The starting design was a 78-residue minibinder that lay with its third and fourth helices against a mostly helical surface of its target, the COX assembly mitochondrial protein from Strongyloidea.

Target sequence: MMCLGDPDDRTLRRIEADVIIPNRMNAQIEKVECNESYLDLVRCMRERGGVKGLRQCKPELAIFNRCKYIKFNDTDFRERMTEEYLKERSEARRTGKTTRERKLEQYREWKKEHESSS

Starting binder sequence: MSLEELANRVVDAVSDPSLSRSEKKRRVKKWVEEYVKENPGMSDKEVDLFPEFGVDFLSELGSPSQAKEMIIEIFETQ

Predicted starting complex, target first:
Amino acid sequence: MMCLGDPDDRTLRRIEADVIIPNRMNAQIEKVECNESYLDLVRCMRERGGVKGLRQCKPELAIFNRCKYIKFNDTDFRERMTEEYLKERSEARRTGKTTRERKLEQYREWKKEHESSS
Amino acid sequence: MSLEELANRVVDAVSDPSLSRSEKKRRVKKWVEEYVKENPGMSDKEVDLFPEFGVDFLSELGSPSQAKEMIIEIFETQ
Repeated sequence: MMCLGDPDDRTLRRIEADVIIPNRMNAQIEKVECNESYLDLVRCMRERGGVKGLRQCKPELAIFNRCKYIKFNDTDFRERMTEEYLKERSEARRTGKTTRERKLEQYREWKKEHESSS
Repeated sequence: MSLEELANRVVDAVSDPSLSRSEKKRRVKKWVEEYVKENPGMSDKEVDLFPEFGVDFLSELGSPSQAKEMIIEIFETQ
């Protein structure tokens, strides 16, 4: 029987280091790490009005992008995101299920319990 | 066409790596023109400017969900 990989292996494949980890970093940066500057951008767009904001809110866009740049090059942040990914990969290799699949199963079980009780 | 449908189409085009920058702008302009026929509120100048500056702005923003939110914000404030 062939497994997906050793759960205890901590090495990264090229696609994991070059694509998967950076994509996960970008998602976290946008939703959490740089959310304050994103909200400042949204407020600028609301204050200046739609199409005008595309030109007039460039400073706020630049601040948001600078926040993203700084955090993307933060080696401590990258290490934390890498550790989170390795933990998820280890669990997936041990169980044969991705984190997404487990969350879907948990949601489906929650939904069955609450729909049958209503 | 609803605003949500316009936003989805624009995000899909901006995010598509197989489309050139000018093809993205051309498609966005077409969809904005279709939208404003049913939903007046933009001047002809604004209809021209949104594709011209919006494709680059949304590309720099980088998140499909944030880009969609931004498009809805832009069109609701016109």

On binder helix 3, Phe57 rested on a hydrophobic patch formed by target Leu41, Met45, Leu54 and Leu61, while the binder's own Leu61 met target Phe64. On helix 4, binder Met70 and Ile74 covered more of that patch, and Glu73 formed a salt bridge with target Arg46. All structures and binding outcomes described here were computed, not measured. Each mutation was made on the baseline, the best design up to that point.

## Design 1: position 74

Mutating isoleucine 74 to phenylalanine was predicted to be strongly deleterious. The isoleucine had touched target Met45, Gly50, Val51 and Leu54, whereas the ring reached only Gly50 and Val51. Binder Phe50 also lost target Leu54, suggesting that the extra bulk disturbed nearby packing.

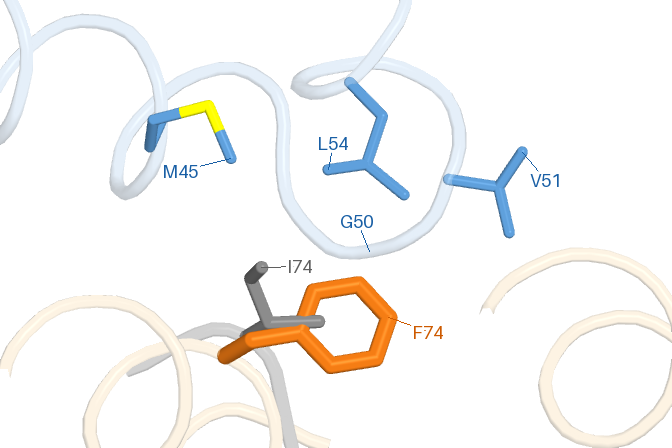
Isoleucine 74 (gray) to phenylalanine (orange), with target Met45, Gly50, Val51 and Leu54 in blue. In every panel, a dashed line is a polar contact in that particular model; the discussion ignores those that don't recur across predictions.

## Design 2: position 70

Changing methionine 70 to tryptophan sent computed binding sharply down. The flexible methionine had fitted against target Leu41 and Met45, but the mutant could not be placed reliably on the target. The rigid indole was probably too large for this space.

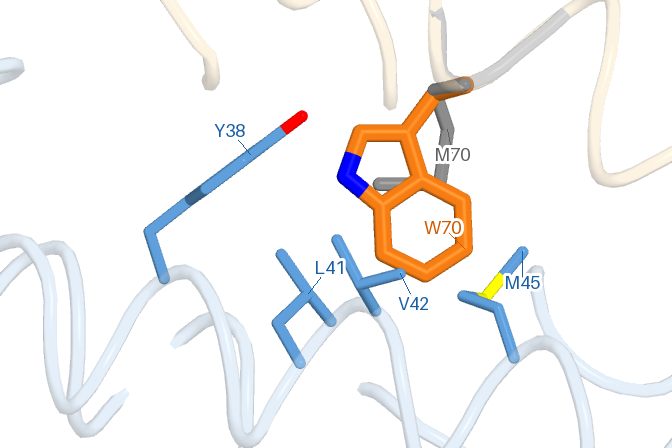
Methionine 70 to tryptophan, overlaid on the baseline pose beside target Tyr38, Leu41, Val42 and Met45.

## Design 3: position 61

The mutation of leucine 61 to serine came out far behind in the prediction. Binder Leu61 had leaned on target Phe64 and made a backbone hydrogen bond with target Lys68. Serine gave no convincing complex, perhaps because a small polar group cannot cover an aromatic surface as leucine does.

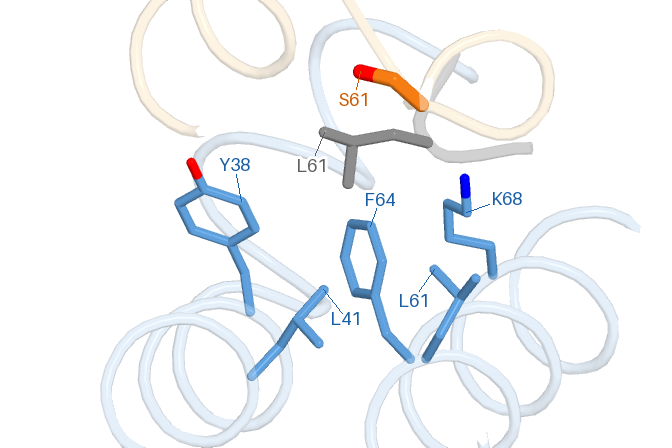
Leucine 61 to serine, overlaid on the baseline pose near target Leu61, Phe64 and Lys68.

## Design 4: position 61

A design taking leucine 61 to valine underperformed badly in silico, and its binding mode was uncertain. Valine is hydrophobic but shorter, so it may have fallen short of target Phe64. It also branches close to the backbone, which helices tend to tolerate less well.

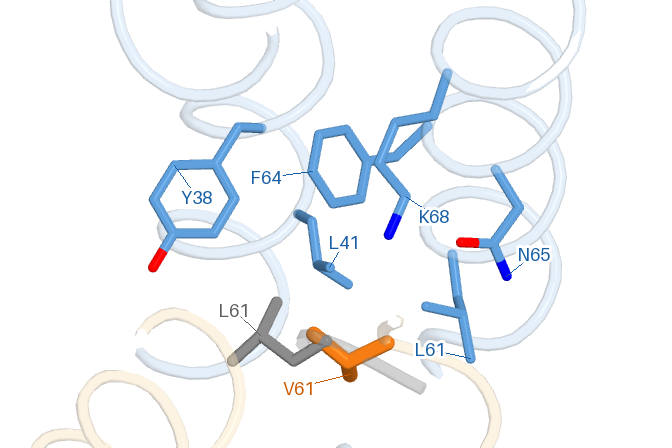
Leucine 61 to valine, with target Leu61, Phe64, Asn65 and Lys68.

## Design 5: position 54

Computed binding dropped steeply on mutating glycine 54 to isoleucine. The binder's glycine had only grazed target Leu54, and adding a side chain left no dependable docking arrangement. The close approach of helix 3 may have left little room for a branched residue.

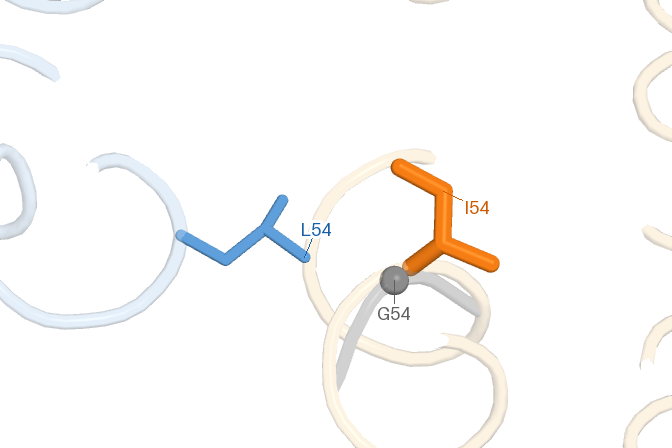
Glycine 54 to isoleucine, superimposed on the baseline pose next to target Leu54.

## Design 6: position 70

The change from methionine 70 to serine was predicted to be highly deleterious. No well-defined complex emerged. Serine is short and polar, and presumably could not replace the nonpolar cover that methionine had given target Leu41 and Met45.

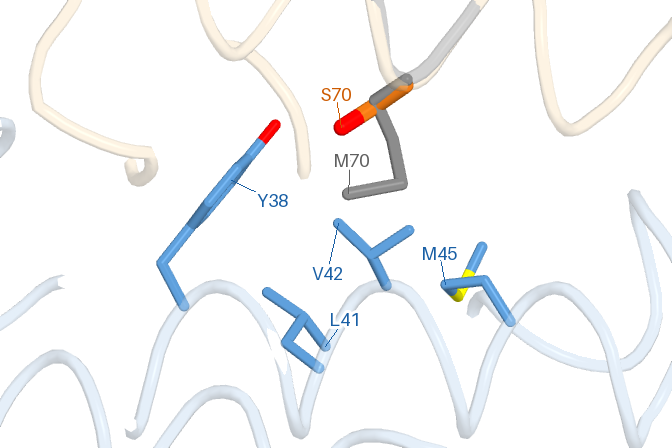
Methionine 70 to serine, overlaid on the baseline pose with target Tyr38, Leu41, Val42 and Met45.

## Design 7: position 61

Mutating leucine 61 to tyrosine gave a design that was far inferior by the score. An aromatic ring can in principle pair with target Phe64, the leucine's partner, but the binder's placement became unreliable. The ring's size and the cost of burying a hydroxyl may both have contributed.

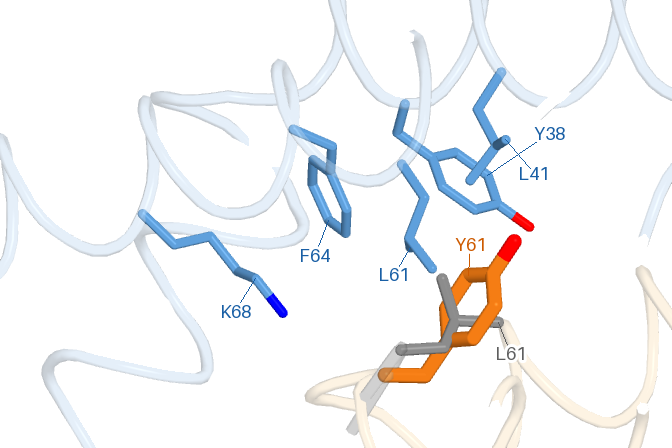
Leucine 61 to tyrosine, set on the baseline pose among target Tyr38, Leu61 and Phe64.

## Design 8: position 77

Changing threonine 77 to glycine was predicted to be neutral. This loop threonine had hydrogen-bonded to the backbone of target Gly50, whereas glycine made no consistent contact. The bond therefore seemed to contribute little, and the baseline kept its threonine.

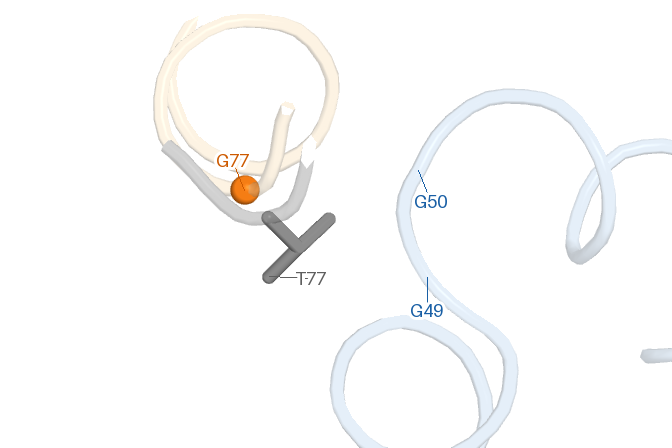
Threonine 77 to glycine, beside target Gly49 and Gly50.

## Design 9: position 61

The mutation of leucine 61 to phenylalanine underperformed in silico. The ring kept the contact with target Phe64 and added target Tyr38 and Leu61, but the backbone hydrogen bond to target Lys68 disappeared. Fitting the ring may have shifted the end of helix 3, at a cost that the wider contact did not repay.

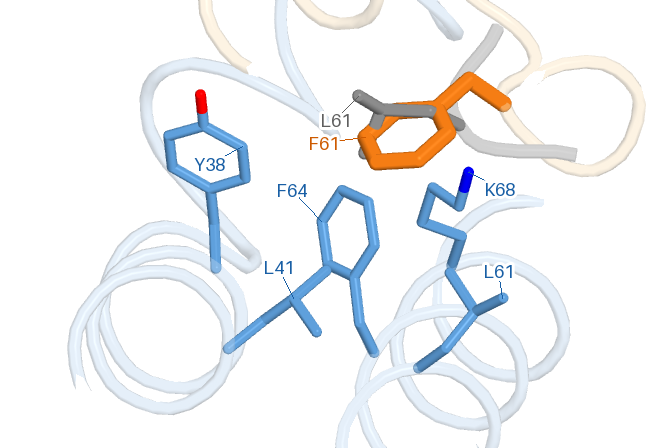
Leucine 61 to phenylalanine, with target Tyr38, Leu61, Phe64 and Lys68.

## Design 10: position 57

Taking phenylalanine 57 to valine put the design far behind in the prediction. The ring had spanned target Leu41, Met45, Leu54 and Leu61, and without it no trustworthy pose was found. Valine probably left a hollow at the center of the interface.

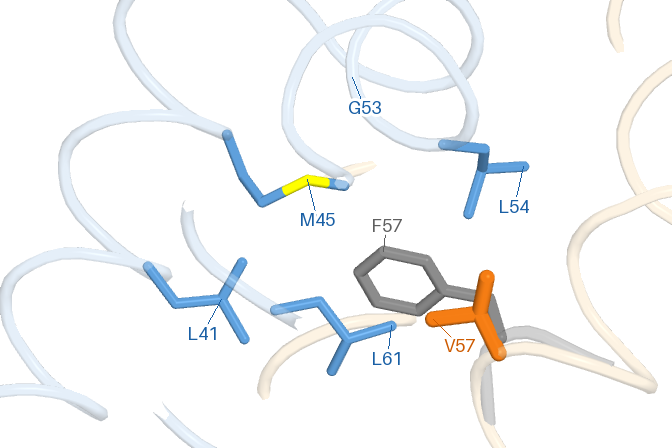
Phenylalanine 57 to valine, overlaid on the baseline pose against target Leu41, Met45, Leu54 and Leu61.

## Design 11: position 61

With the change from leucine 61 to glycine, computed binding went down a long way, and the complex was poorly defined. Glycine offers no side chain to target Phe64, and its flexibility may also have loosened the helical turn that bonded to target Lys68.

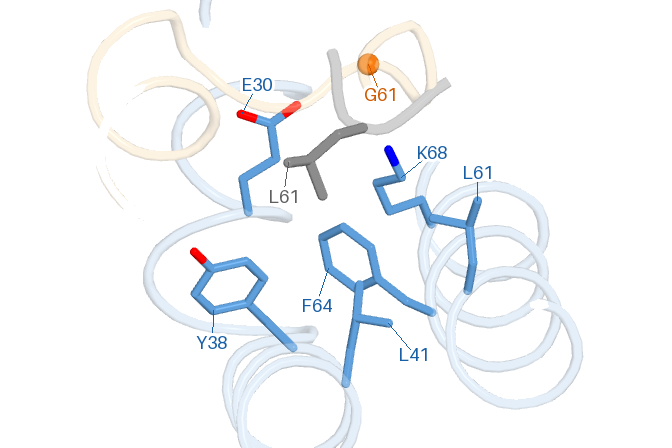
Leucine 61 to glycine, superimposed on the baseline pose near target Leu61, Phe64 and Lys68.

## Design 12: position 70

Mutating methionine 70 to isoleucine was predicted to be beneficial, and this design became the baseline. The side chain stayed against target Met45 and traded target Leu41 for Tyr38. Isoleucine is hydrophobic and similar in volume to methionine but less flexible, so it may have filled the space with less loss of freedom.

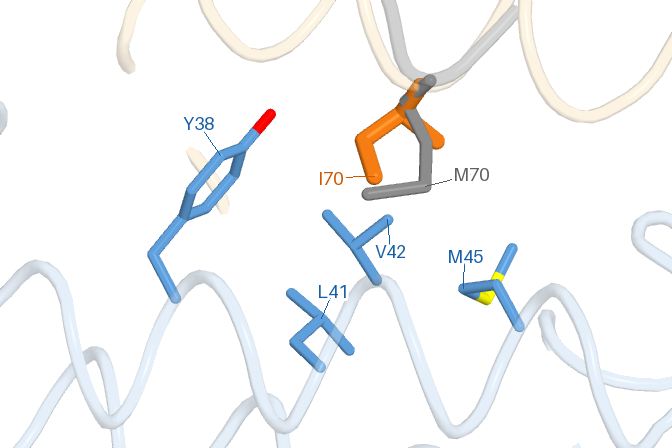
Methionine 70 to isoleucine, with target Tyr38, Leu41, Val42 and Met45.

## Design 13: position 57

Changing phenylalanine 57 to tyrosine left the design far inferior to the new baseline by the score. Although only a hydroxyl was added, the binder no longer had a clear placement. The target leucines and methionine around the ring probably offered that polar group neither room nor a hydrogen-bonding partner.

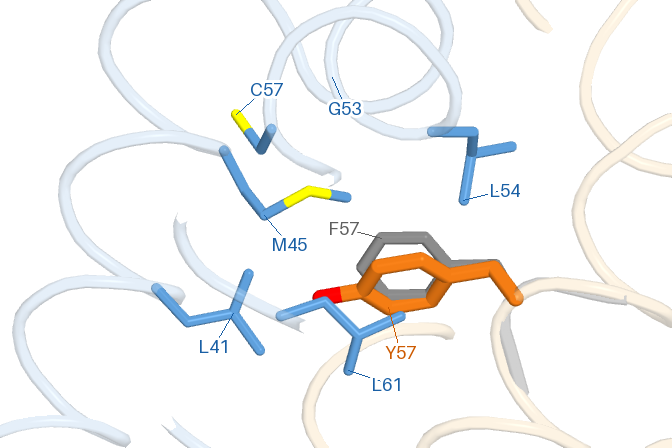
Phenylalanine 57 to tyrosine, set on the baseline pose with target Leu41, Met45, Leu54, Cys57 and Leu61.

## Design 14: position 70

The mutation of isoleucine 70 to phenylalanine underperformed heavily in silico. Isoleucine had nestled against target Tyr38 and Met45, while the mutant's pose was too uncertain to interpret. Together with the tryptophan result, this suggested a space too tight for an aromatic ring.

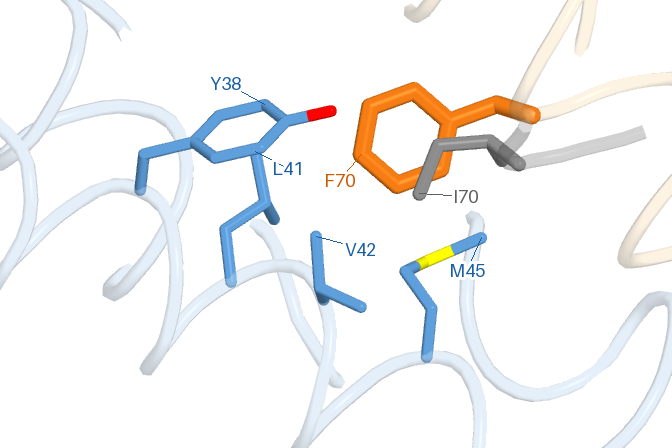
Isoleucine 70 to phenylalanine, beside target Tyr38, Leu41, Val42 and Met45.

## Design 15: position 61

Mutating leucine 61 to alanine was predicted to be severely deleterious. In this baseline the binder's leucine touched both target Leu61 and Phe64 and retained its backbone bond to Lys68. Alanine yielded no reliable complex. Since it suits helices well, lost hydrophobic packing was a likelier cause than a weakened helix.

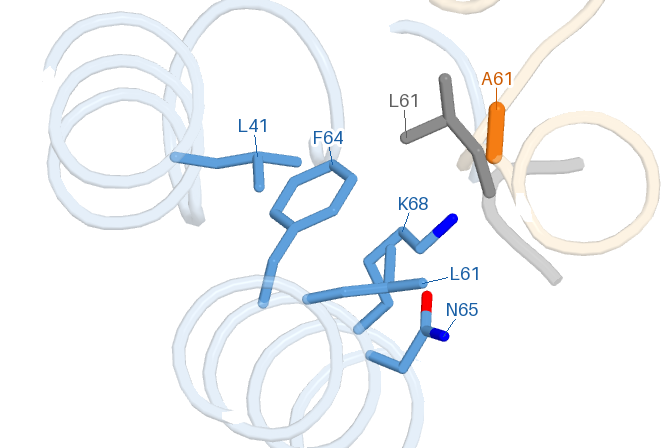
Leucine 61 to alanine, overlaid on the baseline pose near target Leu61, Phe64 and Lys68.

## Design 16: position 60

Computed binding was about unchanged on taking glutamate 60 to aspartate, and the mutation was not kept. In this baseline the glutamate formed a salt bridge with target Lys58, touched target Leu61 and made a backbone hydrogen bond with target Asn65. The shorter aspartate retained only the last, implying that the other contacts added little.

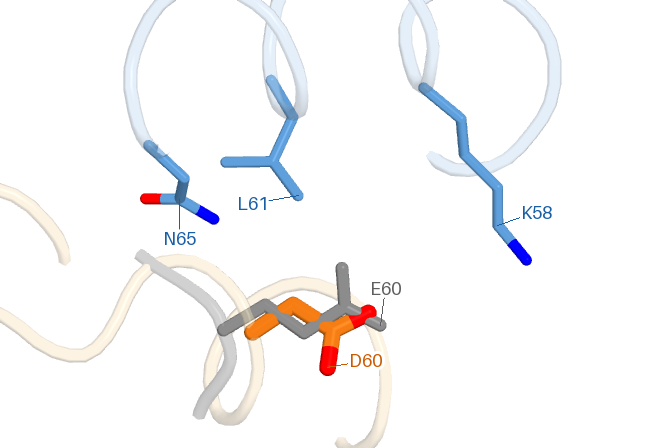
Glutamate 60 to aspartate, with target Lys58, Leu61 and Asn65.

## Design 17: position 61

A design changing leucine 61 to lysine came out far behind in the prediction and lacked a credible bound arrangement. The charged tip was probably a poor match for target Leu61 and Phe64, and nearby target Lys68 may have repelled it.

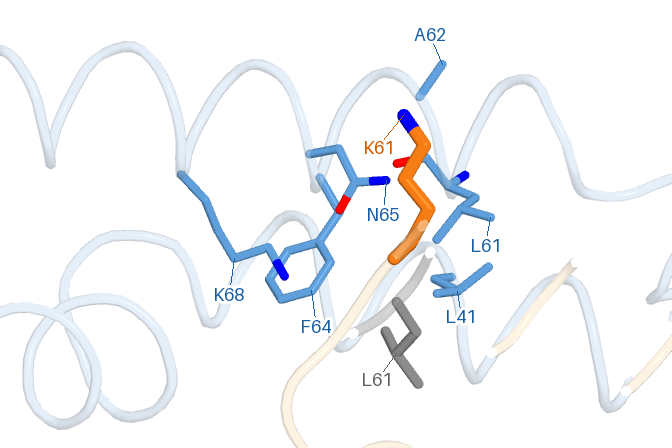
Leucine 61 to lysine, superimposed on the baseline pose with target Leu61, Phe64, Asn65 and Lys68.

## Design 18: position 61

Mutating leucine 61 to glutamate drove computed binding sharply down. An acid could conceivably pair with target Lys68, but no dependable pose emerged. As with lysine, the likely problem was a charge where leucine had covered nonpolar target side chains.

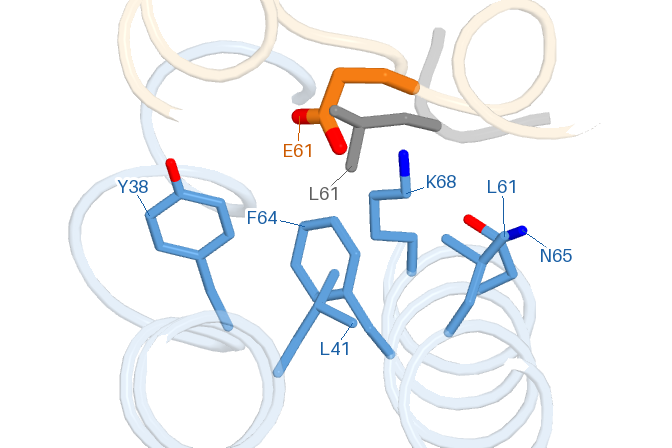
Leucine 61 to glutamate, overlaid on the baseline pose with target Leu61, Phe64, Asn65 and Lys68.

## Design 19: position 49

The mutation of leucine 49 to glutamate outperformed the baseline in silico and was kept. This helix 3 residue gave up its contact with target Val51 and formed a salt bridge with target Arg55. Binder Phe50 now met Val51, while binder Thr77 gained a contact with target Gly49 and a backbone-to-backbone hydrogen bond with target Gly50. The benefit may have come from the charge pair, these adjustments, or both.

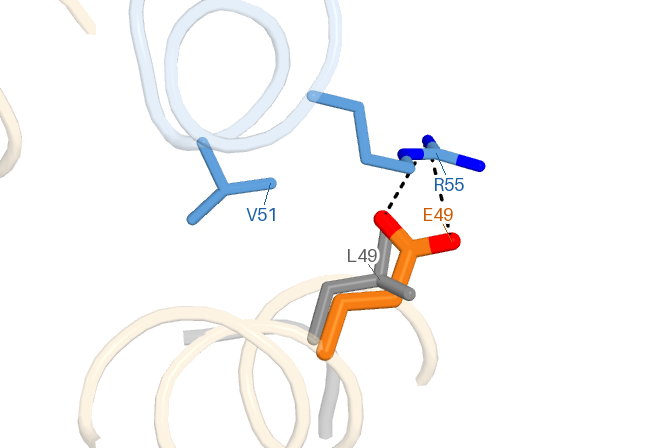
Leucine 49 to glutamate, beside target Val51 and Arg55.

## The resulting binder

The best design was design 19, which carried methionine 70 to isoleucine and leucine 49 to glutamate. It was far superior to the start by the score, and its interface was predicted with confidence.

Final binder sequence: MSLEELANRVVDAVSDPSLSRSEKKRRVKKWVEEYVKENPGMSDKEVDEFPEFGVDFLSELGSPSQAKEIIIEIFETQ

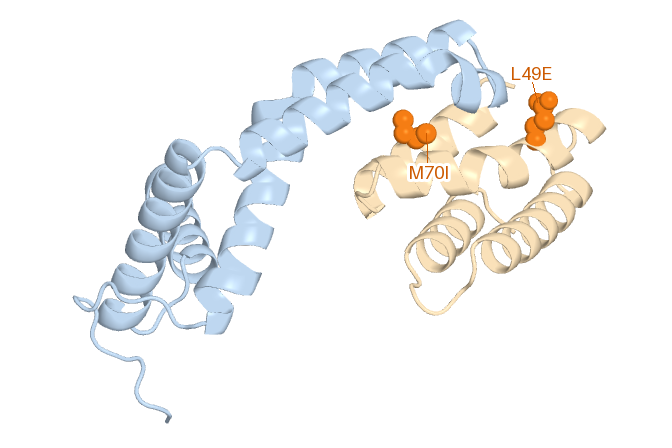
The final complex, with the target in pale blue, the binder in pale orange, and binder Glu49 and Ile70 as orange spheres.

## What the target wanted

The predictions favored a closely fitted hydrophobic core at binder positions 57, 61, 70 and 74. Phenylalanine at 57 covered target Leu41, Met45, Leu54 and Leu61, and neither valine nor tyrosine could replace it. Leucine at 61, against target Phe64, beat every alternative tried, with phenylalanine the least damaging. Position 70, over target Met45, did best with a medium-sized nonpolar residue, isoleucine ahead of methionine. At 74, isoleucine was much preferred to phenylalanine.

Around that core, the predictions favored glutamate at binder position 49, facing target Arg55. Binder Glu73 paired with target Arg46 in both the starting and final designs, though its importance went untested. Other polar contacts appeared dispensable, since shortening binder Glu60 or removing the Thr77 side chain made little difference. The changes to avoid were shrinking the core side chains, giving them polar or charged groups, introducing aromatic rings at 61, 70 or 74, and putting a residue as bulky as isoleucine in place of binder Gly54.